Shaping an antibody Fv against pancreatic delta-type ribonuclease

The starting design is an antibody Fv that rests loops from both chains on pancreatic delta-type ribonuclease of Rattus tiomanicus. All structures and binding outcomes here are predicted, and none is measured.

Starting design: VH: QITLKESGPTLVKPTQTLTLTCSFSGFSLTTSDVEVGWIRQPPGKALEWLALIGWKDDDTHTTSLKTRLTISKDTSKNQVVLTMTNMDPVDTATYYCARLGEVDFSFAPVIDIWGQGTTVTVSS VL: ELVLTQPPSVSAAPGQKVTISCSGSSSYFGRLTVSWYQQLPGTAPKLLIYDNNKRPSGIPDRFSGSKSGTSATLGITGLQTGDEADYYCGTFLSFTLEWVFGGGTELTVL

Target: RKPSVQDFKRQHMDPGSPPNSRPTICNQMMKRRGITKDSCKPVNTFLHESGQRVQAICSQRQMTCKTSSRKNCHKSSSTLHITDCNLKGSSKYPNCDYTTTNRQKHIIIACEGNPLVPVHYDASV

Structure prediction before any mutation:
Amino acid sequence: RKPSVQDFKRQHMDPGSPPNSRPTICNQMMKRRGITKDSCKPVNTFLHESGQRVQAICSQRQMTCKTSSRKNCHKSSSTLHITDCNLKGSSKYPNCDYTTTNRQKHIIIACEGNPLVPVHYDASV
Amino acid sequence: QITLKESGPTLVKPTQTLTLTCSFSGFSLTTSDVEVGWIRQPPGKALEWLALIGWKDDDTHTTSLKTRLTISKDTSKNQVVLTMTNMDPVDTATYYCARLGEVDFSFAPVIDIWGQGTTVTVSS
Amino acid sequence: ELVLTQPPSVSAAPGQKVTISCSGSSSYFGRLTVSWYQQLPGTAPKLLIYDNNKRPSGIPDRFSGSKSGTSATLGITGLQTGDEADYYCGTFLSFTLEWVFGGGTELTVL
């Protein structure tokens, strides 16, 4: 199954999160977006930026992805507001418990299609 | 051509359960990244979102009504069904089904196609 | 909870320009996109503007949209009597997977 722009939106886009996210925001979001429906995904990042701003990353220079040999990745020209959700070591499905870490970082995403649209979150730097 | 049409009773009594069916054509919920949702509009009042369902059977409901609402789909019939329990006269409204989808290359979902609506009156 | 506020009514003469505002009650609305819907009397709503300022096929360019900060604006130039309708702004809350609509604005063409 190939990543889609809709999977990217569901797993990573959160332009409307409340200010001053609480420590349990990752637990709420990972569940609400169906990401923990069948297992506890170890790591997931939410992006607190407009869809337009994130899609514009696909216009940046192409690069090799950090997590694969594919060359369809693009790095953001500026830092973005993100939340990193990391599964706590003692957590077991169905009780997925995450740490919530808010950051400002550049991101690397894979883009596909015509026009190019985000389909995969690769990394932050 | 994409169409959606609402069907169901136009009159229900208080405490009864309302069941509305949205029949659609021109798209599918099995292989597409679109959703179908329900919005209502009481007479002379604003639009109110109720619920949506998509291709992964992930559904959401407006918080104030979540205990009263159930939404389901039958992808083989291109149908979405809304069930609302314990109807009250304040639930009198026109009920619309609608498609949430990507218009052109929009990154955010938008309600791009609306059904004609069905008016439901809740009265003794 | 996000509330979108619109003026209850606006009016202008045929041929004139009108704007309809949509103000969000929270700063995070600034990161969301807005869509606008036209509801002619007795009919279902129709999409006019999506992604803040884009028109779907079939919508004339006298309808325009913009968004700055927590305020969005629908503009209509060259008003026609057929533009008399209720206009709603709406946005999708990615956190809760819910739609929020403004209260609607009744446009009268005098």

Heavy-chain residues carry the prefix H:, light-chain residues L:, and target residues none. Numbering is sequential along each chain, not by an antibody scheme.

In CDR-H3, H:F107 lies against V5, K9, M13, G51 and P118, while H:E102 forms a salt bridge with K9. The light chain covers the target loop from D14 to P19 and reaches R32 and R33. Each round makes substitutions in the incumbent, the best design so far.

1. H:D33 rests on Q6, L:Y28 covers P18 and P19, L:R31 hydrogen-bonds to the backbone of P15 and S17, and L:T96 grazes R32. Does a variant with H:D33L, L:Y28S, L:R31S and L:T96S outperform the incumbent in predicted binding? No, it probably underperforms and is set aside. The Fv sits differently, with H:L33 on V5 and V117, L:S31 bonded to the R32 backbone and L:S28 lacking a steady partner. Shortening both CDR-L1 side chains may release the target loop.

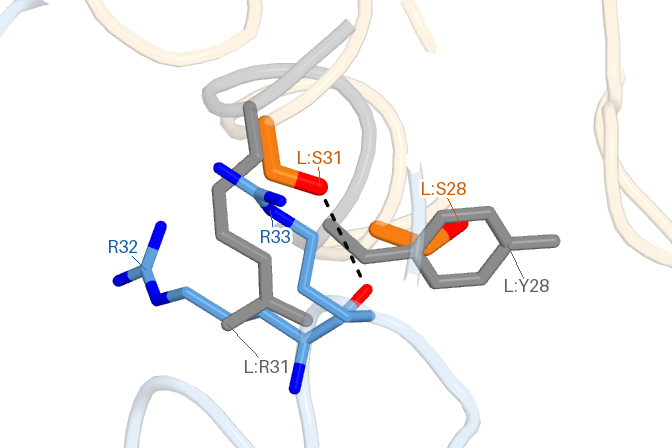
L:R31S and L:Y28S with target R32 and R33, the old binder overlaid on the new pose; old side chains are gray, new ones orange and target residues blue. In every panel, a dashed line is a polar contact in that particular model; only those that persist from model to model count as bonds in the text.

2. H:F105 leans on P115, and H:A108 just reaches K9. With H:F105L and H:A108G, does predicted binding match, exceed or fall short of the incumbent's? It falls short, so neither is kept. H:L105 touches P115 and V117, but the light chain loses contacts with G16, P18 and R32. A smaller side chain and a flexible glycine may together change how CDR-H3 supports the interface.

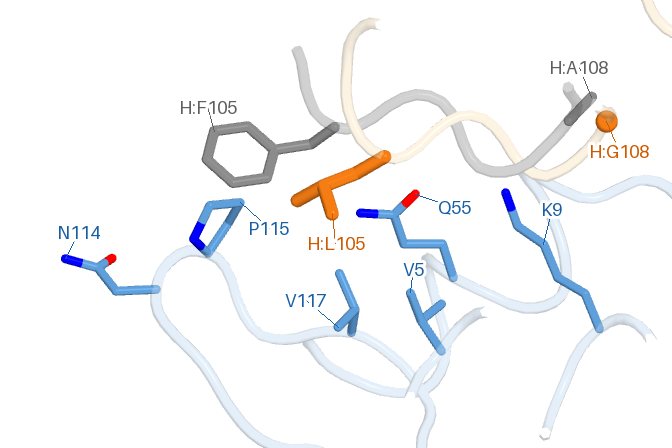
H:F105L and H:A108G with target K9, P115 and V117.

3. H:K56 sits near the like-charged R10 and bonds through its backbone to K37; L:F95 contacts P18, I25, M29 and R32. Are H:K56Y and L:F95Y likely to strengthen binding? No, they are predicted to be about neutral, and the incumbent stays. H:Y56 hydrogen-bonds to R10, and L:Y95 lies along G16, S17, P18 and R22. However, CDR-H3 gives up contacts with K9, including the salt bridge, which may cancel the relief from charge repulsion.

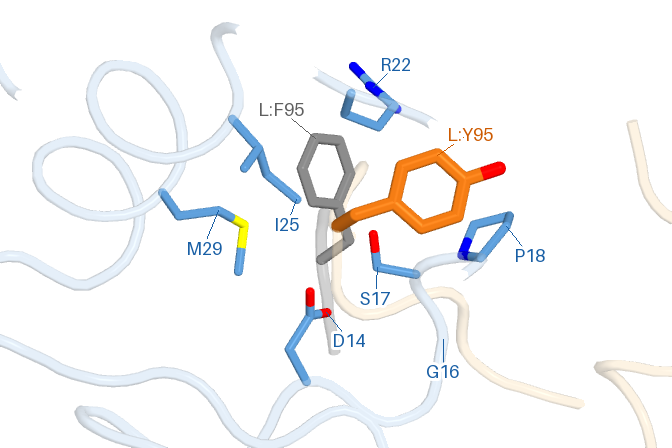
L:F95Y with target D14, G16, S17, P18 and R22.

4. H:K56 again faces R10, and H:A108 skims K9. Is a variant with H:K56Y and H:A108L predicted to outperform the incumbent? No, they perform alike, and nothing is carried forward. In a shifted pose, H:Y56 meets R10, R33 and G34, and H:L108 reaches P15. H:F107 leaves P118 and L:R31 loses its bond to S17, so gains and losses plausibly balance.

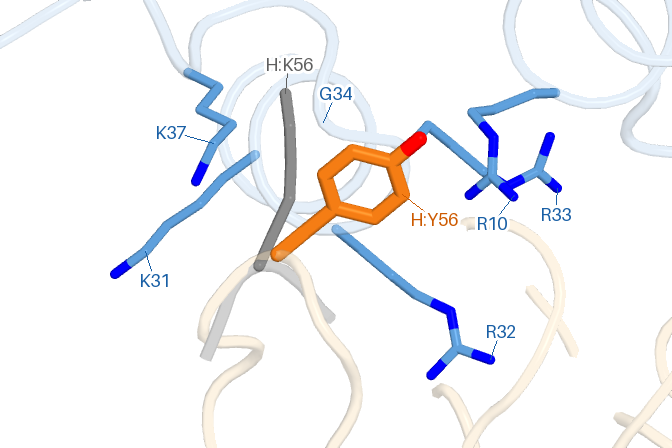
H:K56Y with target R10, R33, G34 and K37, the old binder overlaid on the new pose.

5. H:D33 contacts Q6, while L:R31 holds the backbone of P15 and S17. Do H:D33Q and L:R31T leave computed binding above, level with or below the incumbent's? Below it, and both are dropped. The pose shifts: H:Q33 bonds to the Q6 backbone, L:T31 only brushes the target, and L:F95 loses P18, M29 and R32. Threonine may be too short to replace arginine's bonds, though its effect is not isolated.

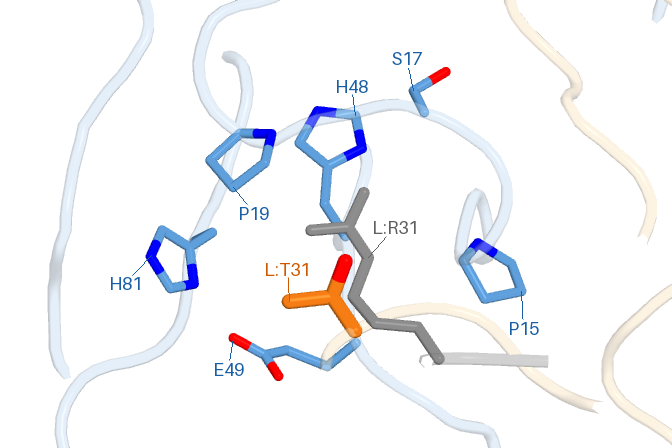
L:R31T with target P15, S17 and P19.

6. H:V103 has no steady partner, whereas H:F107 nestles among V5, K9, M13, G51 and P118. Should H:V103I and H:F107I strengthen binding? No, they are predicted to weaken it greatly, and the incumbent stands. The variant cannot be placed reliably, so there are no new contacts to interpret. Branched isoleucine may be a poor replacement for a flat ring in this largely nonpolar pocket.

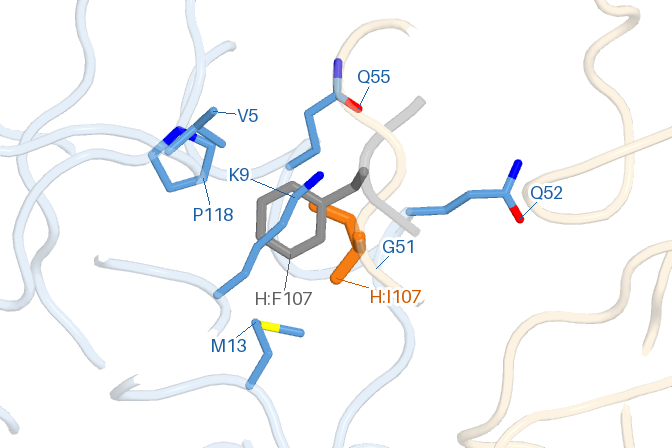
H:F107I with target V5, K9, M13, G51 and P118.

7. H:K56 neighbors R10, L:Y28 covers P18 and P19, L:S94 bonds to D14 and R33, and L:F95 rests on P18, I25 and M29. Does combining H:K56Y, L:Y28S, L:S94T and L:F95Y beat the incumbent in predicted binding? Yes, and all four are carried forward. H:Y56 lies on R10 and L:S28 on G16. L:T94 keeps serine's bonds, touches P15 and bonds to the G16 backbone, while L:Y95 hydrogen-bonds to R22 and Q28. The tyrosine pair alone is neutral in round 3, so L:S28, L:T94 or both appear to make the difference, perhaps by fitting the target loop more closely.

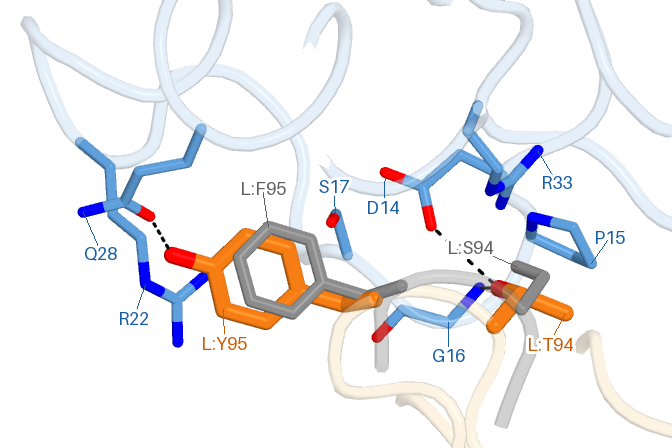
L:F95Y and L:S94T with target D14, P15, G16, R22 and Q28.

8. Neither H:T31 nor H:V103 touches the target steadily. With H:T31S and H:V103G, does modelled binding match, exceed or fall short of the incumbent's? It exceeds it, and both are kept. The new residues also lack steady partners, although H:W55 now rests on R10. Direct contacts explain little here; glycine may let CDR-H3 bend into a more suitable shape.

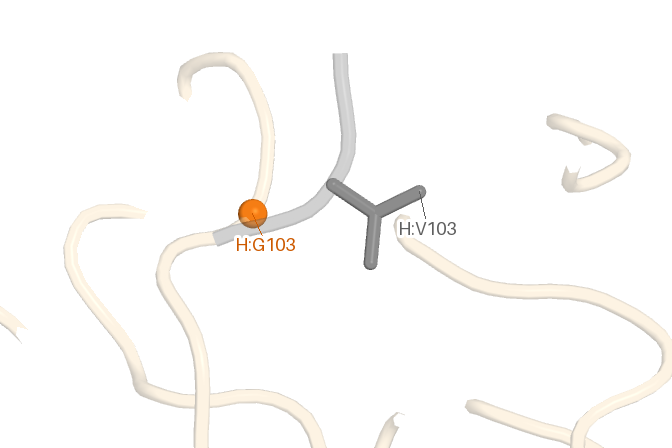
H:V103G, the old binder overlaid on the new pose, with no target residue near enough to draw.

9. H:F107 occupies the pocket around M13, and L:T96 grazes R32. Are H:F107Y and L:T96S likely to strengthen binding? Yes, a slight gain is predicted, and this variant becomes the incumbent. H:Y107 lies against K9, R10 and R33, and in this design H:F105 fills the pocket. L:Y95 gains G16 and loses I25. The arrangement may suit both CDR-H3 rings, placing the more polar tyrosine among charged side chains and phenylalanine among nonpolar ones.

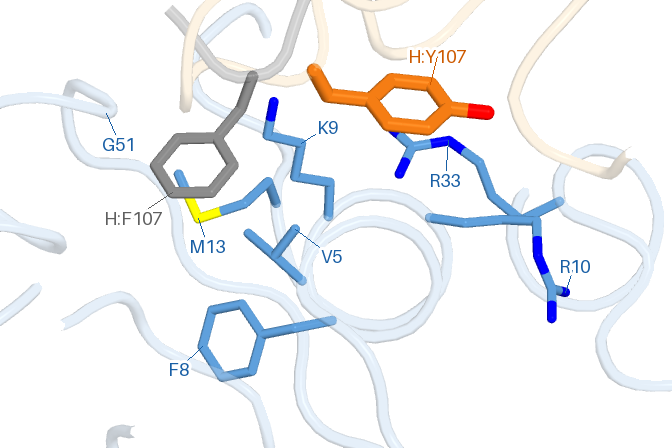
H:F107Y with target K9, R10, M13 and R33.

10. H:D59 makes no lasting contact, while H:F105 is surrounded by V5, F8, K9, M13, G51, V54, Q55 and P118. Is a variant with H:D59N and H:F105H expected to outperform the incumbent? No, it underperforms by a wide margin and is discarded. No dependable pose emerges. Histidine is smaller and more polar than phenylalanine, so it probably suits the pocket poorly, though H:D59N may contribute.

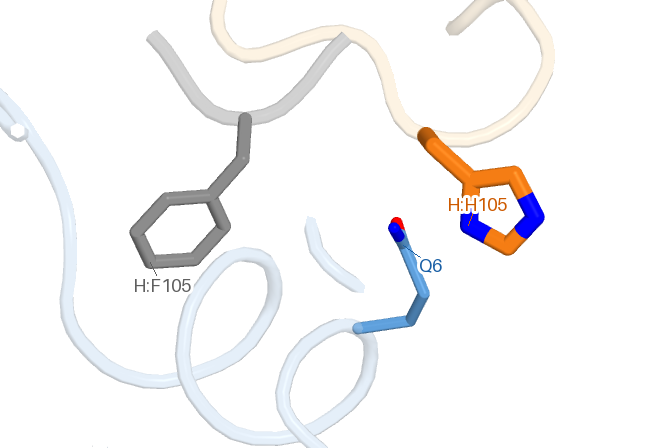
H:F105H with target Q6, the old binder overlaid on the new pose.

11. H:W55 brushes R1, H:D57 has no steady partner, H:Y107 meets K9, R10 and R33, and L:R31 bonds to P15 and S17. Do H:W55Y, H:D57E, H:Y107F and L:R31Y retain, raise or lower predicted binding? They retain it, and the incumbent stays. H:Y55 bonds through its backbone to K37, H:E57 grazes R32, H:F107 contacts F8, K9, M13 and G51, and L:Y31 covers P15 and P18. Ring packing on the prolines and a new salt bridge from L:E1 to R22 may offset the lost arginine bonds.

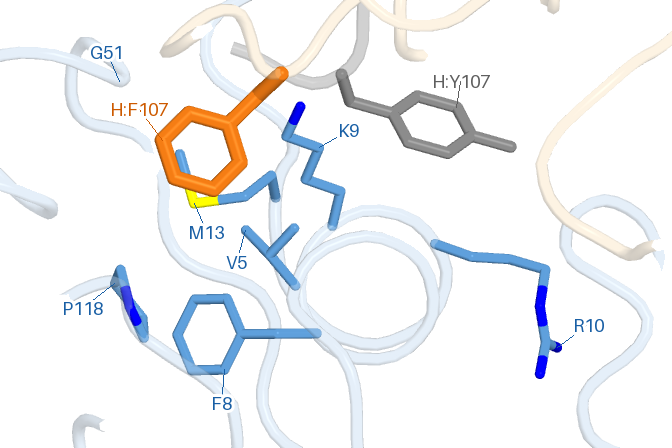
H:Y107F with target F8, K9, M13 and G51.

12. In the incumbent, neither H:T30 nor H:A108 keeps contact with the target. Are H:T30S and H:A108L likely to tighten binding? No, predicted binding is much weaker, and neither is adopted. H:L108 reaches P15 and the pose shifts. Salt bridges form with R32, but L:T94 loses its hold on P15, G16 and R33. The same leucine is tolerated in round 4, so any harm from it seems to depend on context, perhaps through competition with L:T94 for P15.

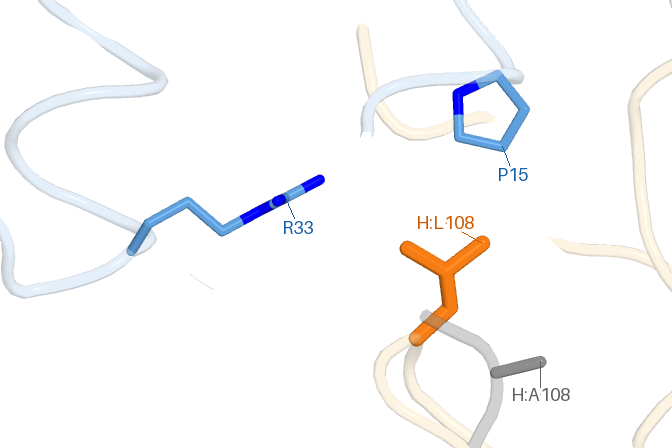
H:A108L with target P15 and R33.

13. H:G103 skims K9, L:S28 touches G16, L:R31 bonds to P15 and S17, and L:Y95 contacts D14, G16 and R32. Does a variant with H:G103V, L:S28N, L:R31Y and L:Y95F outperform the incumbent in computed binding? No, it does far worse and is dropped. Its placement is too uncertain to show why. L:Y31 is tolerated in round 11, which casts more suspicion on the other substitutions, two of which undo parts of earlier gains.

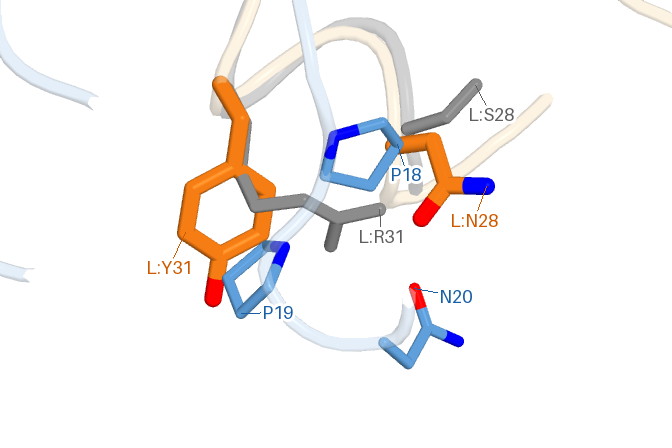
L:R31Y and L:S28N with target P18, P19 and N20, the old binder overlaid on the new pose.

14. H:D104 bonds through its backbone to K9; L:Y95 does likewise to D14 and R32 and rests on G16. With H:D104Q and L:Y95Q, does predicted binding match, exceed or fall short of the incumbent's? It falls far short, and the incumbent remains. No trustworthy pose is found. Glutamine could make the same backbone bonds, so the cost may lie in losing the ring, or a negative charge beside a basic surface.

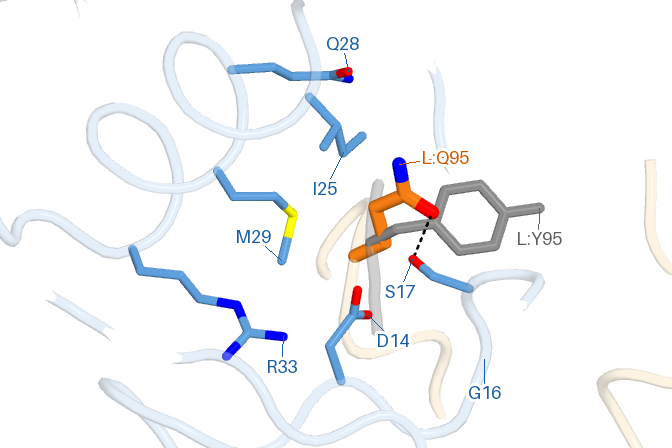
L:Y95Q with target D14, G16, M29 and R33.

15. L:S28 touches G16, and L:L32 lies over P15 and G16. Are L:S28N and L:L32S likely to strengthen binding? No, a large loss is predicted, and both are rejected. The Fv has no clear position on the target. Serine may give up useful nonpolar cover over P15, but asparagine also appears in the poor variant of round 13, so either could be responsible.

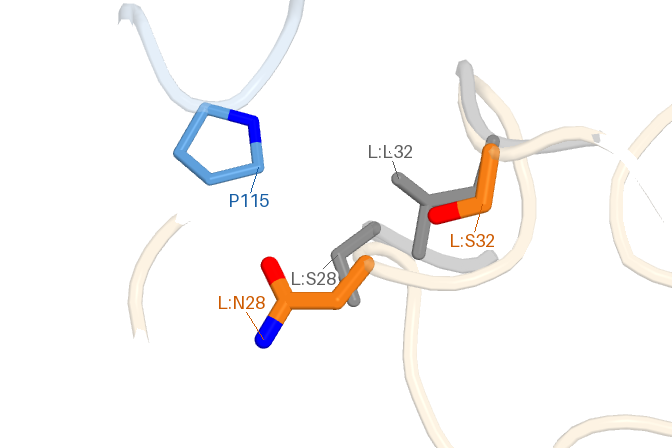
L:S28N and L:L32S with target P115, the old binder overlaid on the new pose.

The best design is that of round 9, carrying H:T31S, H:K56Y, H:V103G, H:F107Y, L:Y28S, L:S94T, L:F95Y and L:T96S. It is predicted to bind far better than the starting design, with moderate confidence in the modelled interface.

Final design: VH: QITLKESGPTLVKPTQTLTLTCSFSGFSLTSSDVEVGWIRQPPGKALEWLALIGWYDDDTHTTSLKTRLTISKDTSKNQVVLTMTNMDPVDTATYYCARLGEGDFSYAPVIDIWGQGTTVTVSS VL: ELVLTQPPSVSAAPGQKVTISCSGSSSSFGRLTVSWYQQLPGTAPKLLIYDNNKRPSGIPDRFSGSKSGTSATLGITGLQTGDEADYYCGTFLTYSLEWVFGGGTELTVL

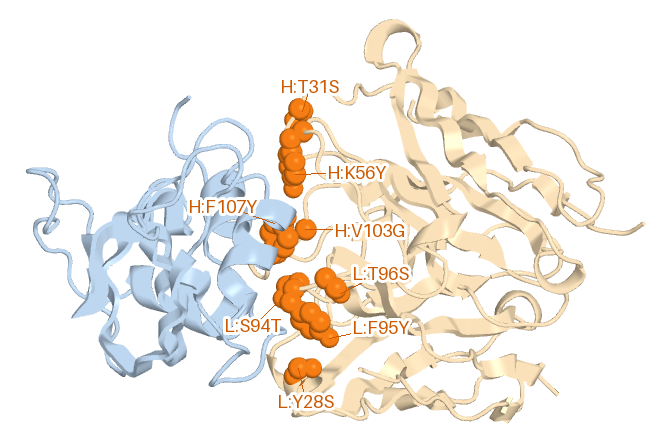
The whole final complex, with the target pale blue, the binder pale orange and side chains that differ from the start as orange spheres.

The predictions favor a binder that fills the target's pocket around M13 with a nonpolar ring, here H:F105. Against the basic patch of K9, R10 and R33, they favor uncharged aromatics, H:Y56 and H:Y107, which can lie along those long side chains, although phenylalanine at H:107 is tolerated. Glycine at H:103 accompanies a gain, possibly through loop shape.

On the loop from D14 to S17, the predictions favor close packing and hydrogen bonds: a small L:S28, a long donor in L:R31, a nonpolar L:L32, a hydroxyl-bearing L:T94 and an aromatic L:Y95.

They argue against histidine at H:105, isoleucine at H:107, short polar residues at L:31 or L:32, asparagine at L:28, glutamine at H:104 or L:95, and leucine at H:108 in the final interface. Every substitution is tested alongside others, so these preferences are firmer for the combinations than for any single position.